The starting design is a 92-residue minibinder that lays its four β-strands against a mostly β-stranded surface of the polyisoprenoid-binding protein from Helicobacter. All complexes here are computed models, and all binding outcomes are predictions rather than measurements.

Target sequence: MKKMILGVFVAMGLCFGASVDSSKIEMYWVGYKLANKTPVKGSFSNANYKFKKTQGNLKEIFEGASAKIALKNLNVANPEAKKNLSEAFFSKFASPEISVKIIQVMEGENQGTFLAKVSMNKKSVLVPMQYTITEGKLEAKGVLDLLSFKLEGALQSLIKVCGTLHQGYTWTQVEIGFSTPLQ

Starting binder sequence: MITKEELIKLVEQMEKAIEEGKSYWASQGDDYFLFYYQDEEGIGVVVVRVNDPNGELVRYMSFQINKEMTAESIIAELREKVQPLLDWLEAQ

This is the structural model for those sequences.
Amino acid sequence: MKKMILGVFVAMGLCFGASVDSSKIEMYWVGYKLANKTPVKGSFSNANYKFKKTQGNLKEIFEGASAKIALKNLNVANPEAKKNLSEAFFSKFASPEISVKIIQVMEGENQGTFLAKVSMNKKSVLVPMQYTITEGKLEAKGVLDLLSFKLEGALQSLIKVCGTLHQGYTWTQVEIGFSTPLQ
Amino acid sequence: MITKEELIKLVEQMEKAIEEGKSYWASQGDDYFLFYYQDEEGIGVVVVRVNDPNGELVRYMSFQINKEMTAESIIAELREKVQPLLDWLEAQ
Repeated sequence: MKKMILGVFVAMGLCFGASVDSSKIEMYWVGYKLANKTPVKGSFSNANYKFKKTQGNLKEIFEGASAKIALKNLNVANPEAKKNLSEAFFSKFASPEISVKIIQVMEGENQGTFLAKVSMNKKSVLVPMQYTITEGKLEAKGVLDLLSFKLEGALQSLIKVCGTLHQGYTWTQVEIGFSTPLQ
Repeated sequence: MITKEELIKLVEQMEKAIEEGKSYWASQGDDYFLFYYQDEEGIGVVVVRVNDPNGELVRYMSFQINKEMTAESIIAELREKVQPLLDWLEAQ
């Protein structure tokens, strides 16, 4: 009788809810250059994630969750791009930190939207991030516009340094995203 | 990829939601994403995104809603900012 009761509760517990391990969260951004909108991908290391709960349904886990990101922890594979972004672009921000807070979770069936409040350059902007769950992995992405953060000066500084390489063309749209296993 | 006619229908649904003060979203995989949200203080956001299925080009429109905007002005901004997406779809 103990084994059968334990087996039922264990099996039901294994099918109940999801869990997040913040050490397995991967984040990225994609910027764009040139008239043909050539992608430039990067990330930031050592983000400080905070969750109210790490197990439960998506609302319980993600609603109110936050991330703090230091601009100095920039990762870009191309060393010249990393140097230009660090010295000409991010150095012009009014704050050395980006923060993100998920203020609302709008759930569907294995898909939905995280409404994120993104704060950088001492400005805050709402960014909806579409998510999907496939085989126990959550992937979320959204798009923001750097002009909403009053970053015209930082963009012009970057364009000046990157001149002939970008033909003076840098897009203000940036894709942002993250992924995490849910178990 | 979404067609121009399909995007027009989704935008019209979003316009109705804006008039009614109700959140709206519609998506299908990576093909498109439309989103409208506004809180009780009148702060919100509109996003319309159409992906290029053969490339990494992002066809994207968005704007922030502040408390001074009306349903009429939000719809006007939406129509203005979505037009380049419609023009691009027409050219396909």

The binder's F33, F35, Y37, V45 and V47 cover a largely nonpolar patch formed by the target's M106, T113, L115, L126 and P128. Along the binder's fourth strand, V58, Y60 and Q64 make hydrogen bonds involving backbone atoms. Binder D30 forms a salt bridge with target K141, while binder R49 hydrogen-bonds to target Q130 and sits close to the like charge of K141.

## Round 1: V47K, N51I, E56F

In the binder, V47 on strand 3 rests against target P128, N51 has no stable partner, and loop residue E56 grazes target Y32. Compared with the starting design, this variant is predicted to reduce affinity sharply.

K47 still meets P128 and hydrogen-bonds to the backbone of target V143, while binder Y60 loses its own bond there. A charge beside the nonpolar patch may be costly, though the three substitutions cannot be separated.

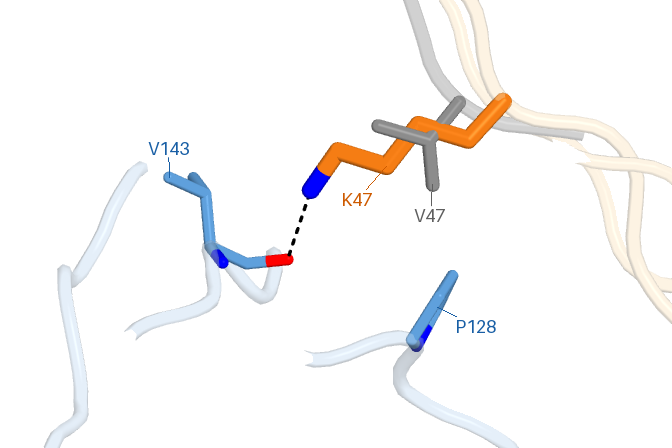
V47K beside target P128 and V143, with the old side chain gray, the new one orange and target residues blue. Throughout, dashed lines are the polar contacts of just the one model drawn; only those that persist from model to model count as bonds in the text.

## Round 2: Y37A

Binder Y37, on strand 2, hydrogen-bonds to target Q104 and lies against M106 and L115. If you make Y37A, predicted binding stays about where it was.

Alanine only brushes M106, and the binder shifts on the target. The ring appears dispensable, perhaps because the shift compensates. The starting design is retained.

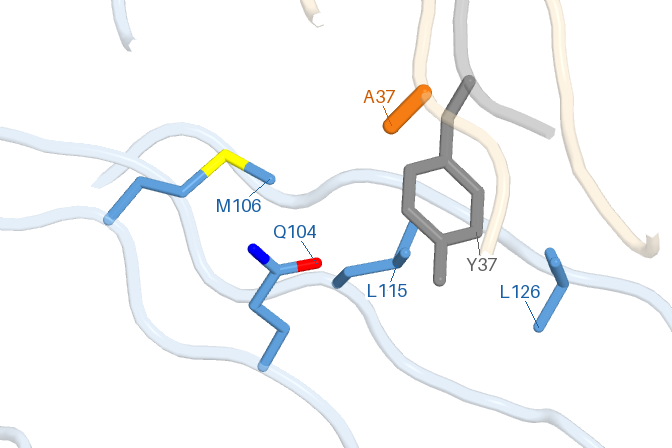
Y37A with target Q104, M106, L115 and L126.

## Round 3: F33V

Binder F33, also on strand 2, covers target P128 and Q130. For variant F33V, the prediction is a loss of affinity.

Valine keeps the Q130 contact but not that with P128, and binder R49 loses its bond to Q130. The shorter side chain probably cannot span the surface the ring covers.

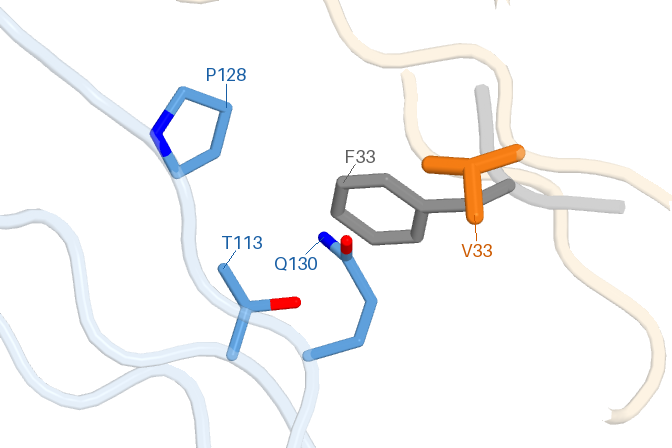
F33V with target T113, P128 and Q130.

## Round 4: F35M, V45F, Q64F

Binder F35 nestles among target M106, T113, L115 and P128, and binder V45 meets L126 and P128. Binder Q64 touches target V125 and bonds to the L126 backbone. Together, these substitutions are a large predicted loss for binding.

The variant has no reliable placement on the target, so its contacts cannot be read. Removing one central ring while adding others may spoil the fit.

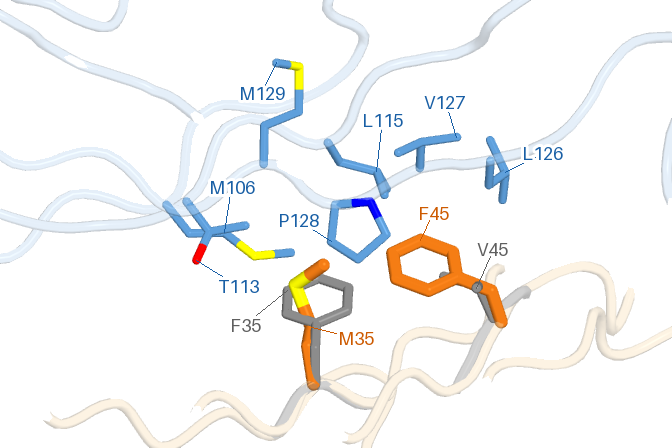
F35M and V45F laid onto the earlier design's pose, with target residues including M106, L115, L126 and P128.

## Round 5: F33R

Arginine replaces the binder ring that lies over target P128 and Q130. When you put F33R into the binder, modelled affinity falls.

R33 hydrogen-bonds to target T113 and still touches Q130, but it leaves P128, and binder R49 again lets go of Q130. The new polar bond apparently does not repay the loss of an aromatic face against proline.

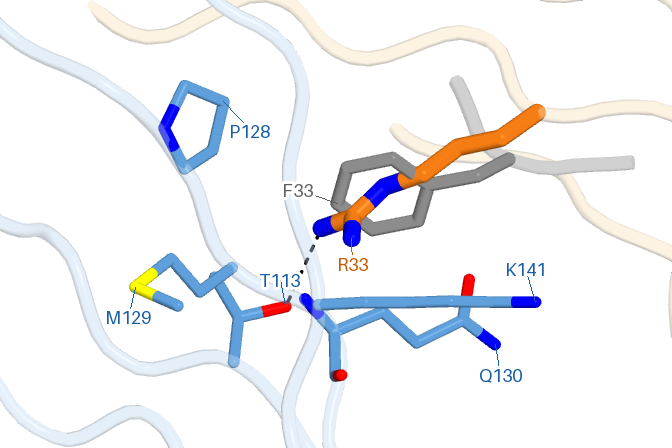
F33R with target T113, P128, M129, Q130 and K141.

## Round 6: F35H, V45F, V58E

Binder F35 and V45 both contact the patch around target P128, while V58, on strand 4, bonds through its backbone to target K37. In this mutant, predicted binding is greatly diminished.

Once more, the binder finds no dependable orientation. Histidine is smaller and more polar than phenylalanine, which may suit the patch poorly. However, V45F is shared with round 4, and no single substitution can be blamed.

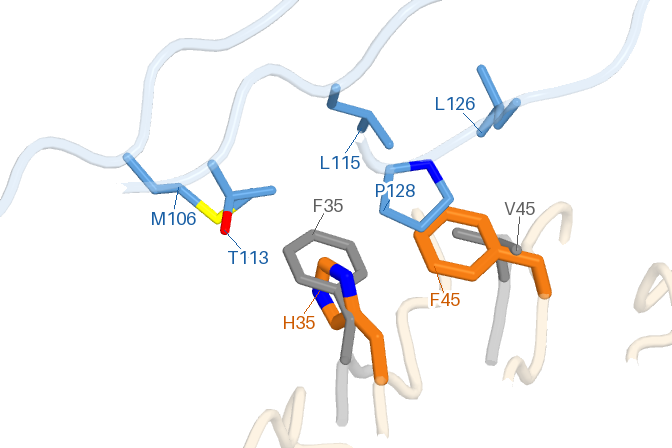
F35H and V45F with target M106, T113, L115, L126 and P128.

## Round 7: F35M

Binder F35, the ring among target M106, T113, L115 and P128, now changes alone. Compared with the best design so far, still the starting one, F35M is predicted to reduce affinity greatly.

Methionine reaches M106, L115 and P128, and binder F33 picks up T113. So small a change in contacts hardly explains the loss. A flat, rigid ring probably fills this spot better than a flexible chain, and F35M alone could account for much of round 4.

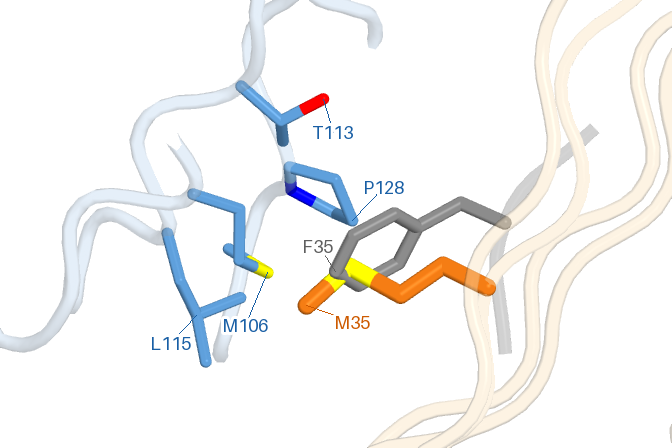
F35M with target M106, T113, L115 and P128.

## Round 8: F33A

The binder ring over target P128 and Q130 is cut back to a methyl group. If you make F33A, predicted binding goes down steeply.

Alanine touches only Q130. Binder V45 also loses P128, and R49 loses its bond to Q130. Valine, arginine and alanine all give up P128 at this position, and the smallest fares worst, which suggests that both coverage and support for neighbouring residues matter.

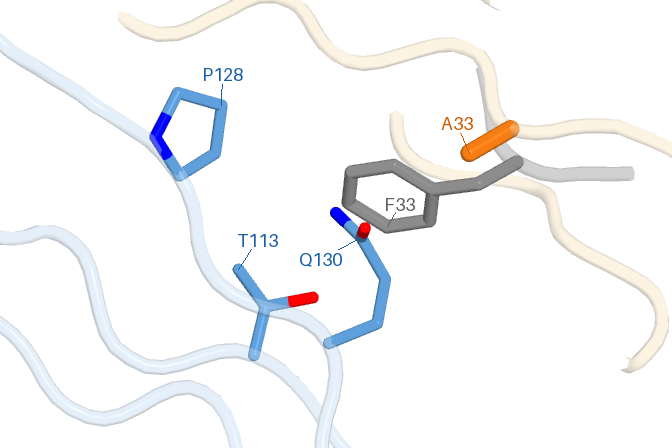
F33A with target T113, P128 and Q130.

## Round 9: V45I

Binder V45, on strand 3, sits against target L126 and P128, and isoleucine lengthens it by one carbon. Variant V45I gives a predicted loss of affinity.

I45 keeps the same partners, but the binder moves. There may be no spare room here, so that even a conservative enlargement pushes the surfaces out of register.

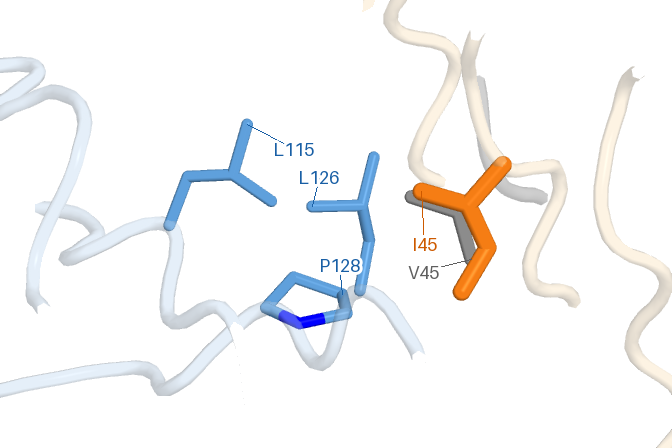
V45I with target L115, L126 and P128.

## Round 10: P53D, V58A, F63I

Binder P53, in a loop, and F63, on strand 4, make no lasting contact with the target, while the V58 backbone bonds to target K37. This combination is a large predicted gain for binding, and it is carried forward as the best design so far.

A58 keeps the backbone bond, and D53 and I63 remain without stable partners. The new contacts appear elsewhere. Binder R49 trades its bond to target Q130 for a salt bridge with E175 and contact with V143, and binder L57 settles against target Y32. The benefit therefore looks indirect, perhaps from resettling the loop and adjoining strands, and cannot be assigned to one substitution.

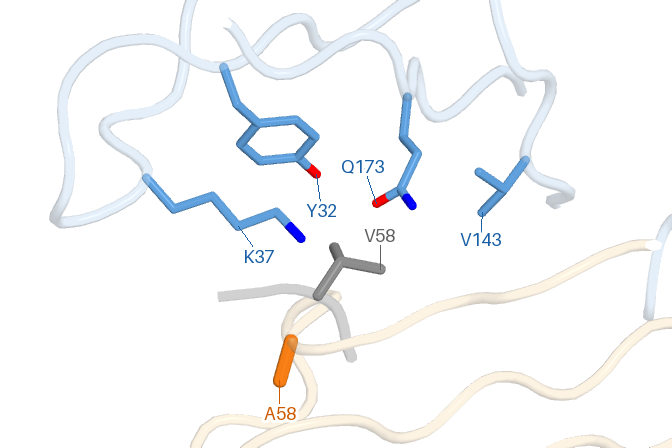
V58A with target Y32, K37, V143 and Q173.

## Round 11: R59V

Binder R59, on strand 4, holds its positive charge near that of target K37. When you put R59V into the binder, predicted affinity roughly holds, and the substitution is not kept.

Valine removes the like-charge pairing but finds no partner, and binder W25 loses contact with target M106. The repulsion may be weak, as it often is between flexible side chains that water can reach.

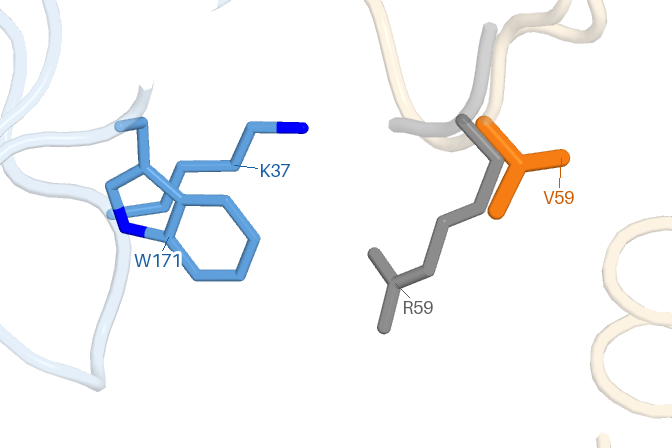
R59V with target K37 and W171.

## Round 12: Y37R, L57K, A58T

Binder Y37 contacts target Q104, M106 and L115. Binder L57 lies against target Y32, K37 and V143, and the A58 backbone bonds to K37. With all three replaced, modelled binding is much diminished.

R37 retains only Q104, K57 loses its hold on the target, and T58 keeps the backbone bond. Binder R49 returns from target E175 to Q130, and binder Y60 exchanges its bond with target Q173 for one to the D145 backbone. Since Y37A is tolerated in round 2, losing the leucine is a plausible cause, though it is not tested alone.

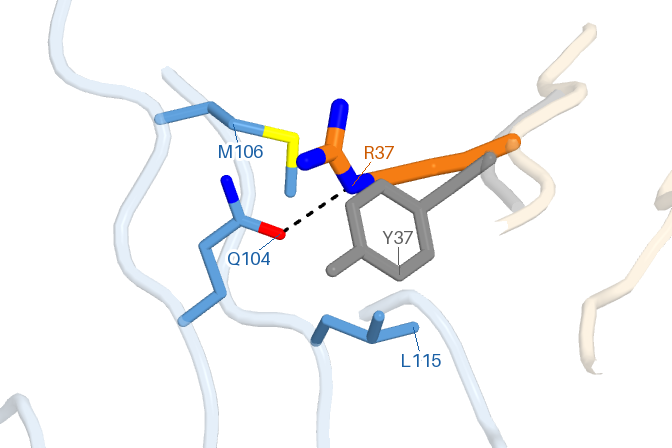
Y37R with target Q104, M106 and L115.

## Round 13: A58E

Binder A58 engages target K37 through its backbone, and glutamate adds a longer, negative side chain. Relative to the best design so far, A58E is predicted to reduce affinity.

The K37 bond disappears, and E58 lies near the like charge of target E175. Binder R49 gives up target E175, V143 and K141 and returns to Q130. Repulsion between the glutamates probably disturbs the arrangement reached in round 10.

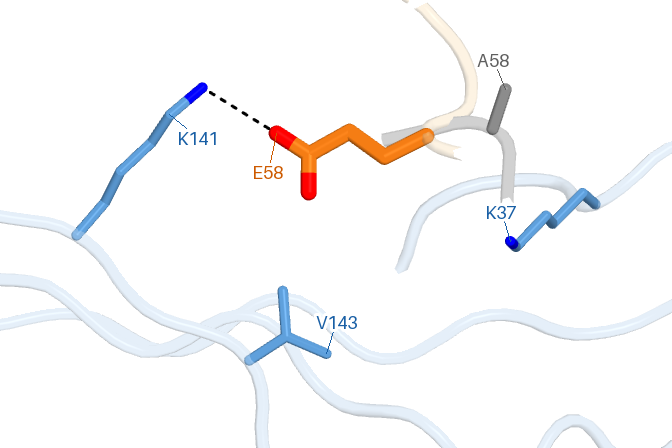
A58E with target K37, K141 and V143.

## Round 14: D30T, V45K, Q64M

Binder D30 pairs with target K141, V45 meets target L126 and P128, and Q64 engages target V125 and the L126 backbone. If you make these substitutions, predicted binding stays about level, and none is kept.

T30 loses the salt bridge, and M64 moves to target S148. K45 still touches P128 and now supplies a bond to the L126 backbone. Binder W25 gains target G108, Q111 and G112, while binder Y37 loses Q104 and Y60 loses its bond to Q173. Gains and losses may cancel, and flexible lysine may fit where branched isoleucine does not.

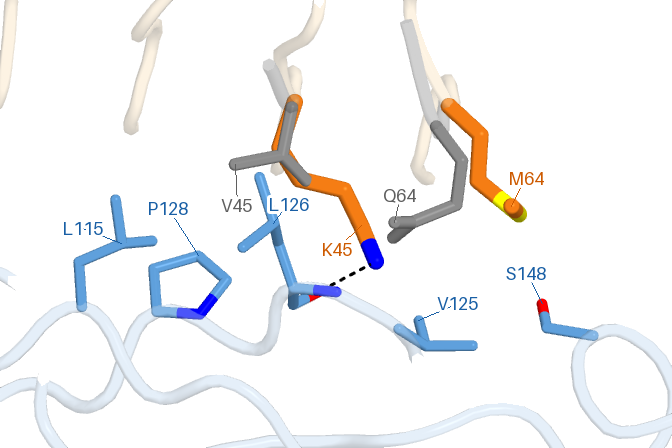
V45K and Q64M with target L115, V125, L126, P128 and S148.

## Round 15: R59M

Binder R59, near target K37, is exchanged for a long but uncharged side chain. For variant R59M, the prediction is near parity, so arginine stays.

Methionine makes no persistent contact, and binder Y60 loses its backbone bond to target Q173. Together with R59V, this suggests that the side chain here contributes little.

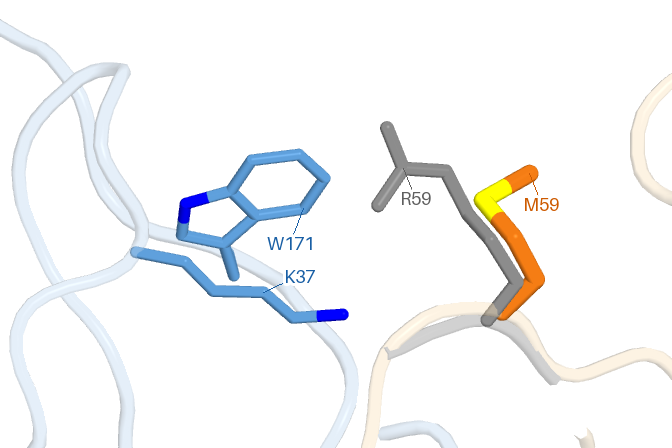
R59M with target K37 and W171.

## Round 16: Y60Q

Binder Y60 lies against target V143 and Q173, bonding to the V143 backbone and, through its own backbone, to Q173. Y60Q is computed to be about binding-neutral and is not carried forward.

Glutamine preserves these bonds and the V143 contact, which may be why the ring can be spared. Nearby, binder L57 gains a backbone bond to target K37 but leaves Y32, and binder R49 no longer rests on target K141.

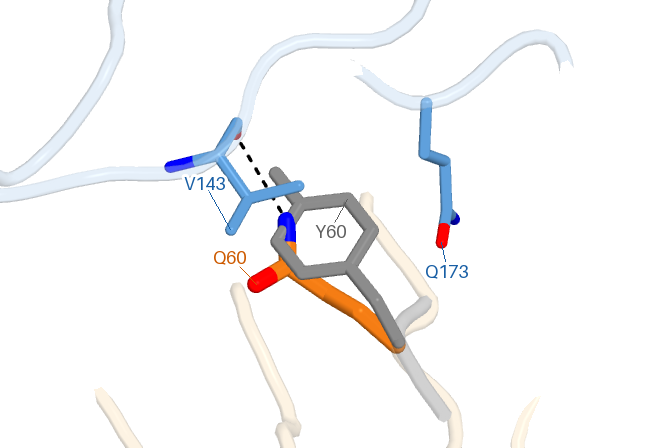
Y60Q with target V143 and Q173.

## Round 17: G29A

Binder G29, on strand 1, only skims target Q130 in the best design so far. When you put G29A into the binder, predicted affinity rises, and the substitution is carried forward.

Alanine also only skims Q130. Binder Y24 replaces W25 against target M106, and the salt bridge from binder D30 to target K141 is lost. These contacts do not clearly explain the gain. Alanine restricts the backbone more than glycine does, so it may steady the strand.

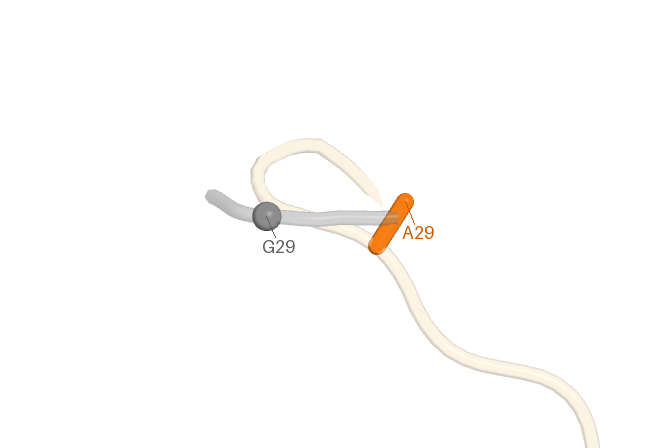
G29A, with no target residue close enough to be drawn.

## Round 18: Y37L

Binder Y37 now rests against target Q104, M106 and L115 without a hydrogen bond. In mutant Y37L, predicted binding is essentially preserved, and tyrosine stays.

Leucine keeps M106 and L115. Binder Q28 and A29 engage target Q130, F33 gains target T113, and F35 loses L115. As in round 2, the interface seems able to adjust around a smaller nonpolar residue here.

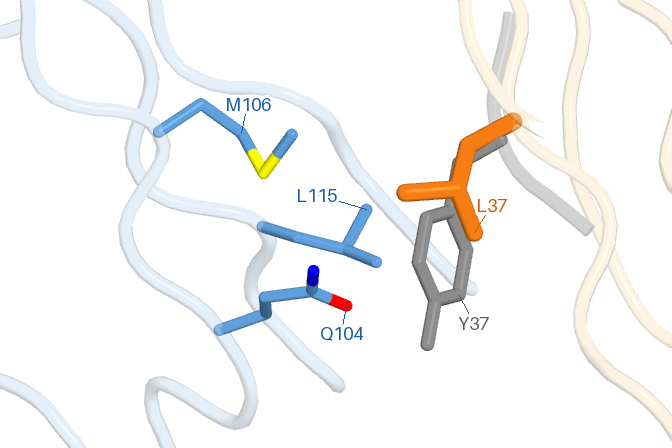
Y37L with target Q104, M106 and L115.

## The resulting design and what the target favors

The best design overall comes from round 17 and carries G29A, P53D, V58A and F63I. Its interface is modelled with confidence, and it is predicted to bind far better than the starting design.

Final binder sequence: MITKEELIKLVEQMEKAIEEGKSYWASQADDYFLFYYQDEEGIGVVVVRVNDDNGELARYMSIQINKEMTAESIIAELREKVQPLLDWLEAQ

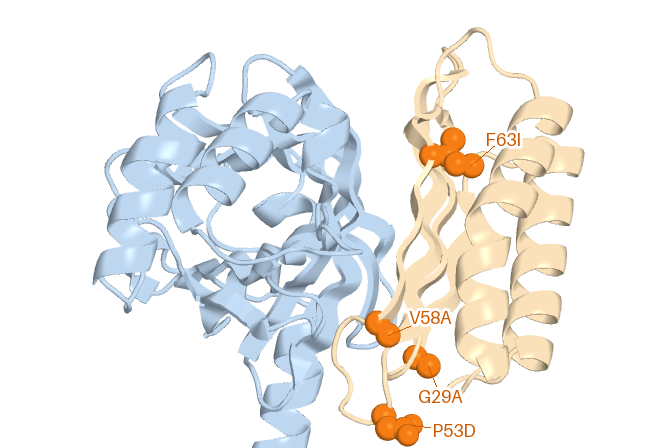
The whole final complex, with the target pale blue, the binder pale orange and side chains that differ from the start as orange spheres.

The predictions favor phenylalanine at binder positions 33 and 35, covering target P128 and the adjoining nonpolar patch. Every replacement tried there lowers predicted affinity, even hydrophobic methionine at 35. Compact valines suit positions 45 and 47. Isoleucine at 45 is disfavored, while lysine there is tolerated in one combination. Phenylalanine at 45 and lysine at 47 appear only in combinations that fare poorly.

Around target Y32, K37, V143 and E175, the favored designs have a nonpolar L57, a small residue at 58 that keeps its backbone bond, and R49 paired with target E175. A negative charge at 58 is best avoided, and probably a positive one at 57.

Binder positions 37, 59 and 60 are more forgiving: alanine or leucine serves at 37, valine or methionine at 59, and glutamine, which keeps the hydrogen bonds, at 60. The predicted gains come from substitutions that add no direct contact themselves, alanine at 29 among them. The models thus favor keeping the aromatic centre intact and adjusting the strands and loops that hold it against the target.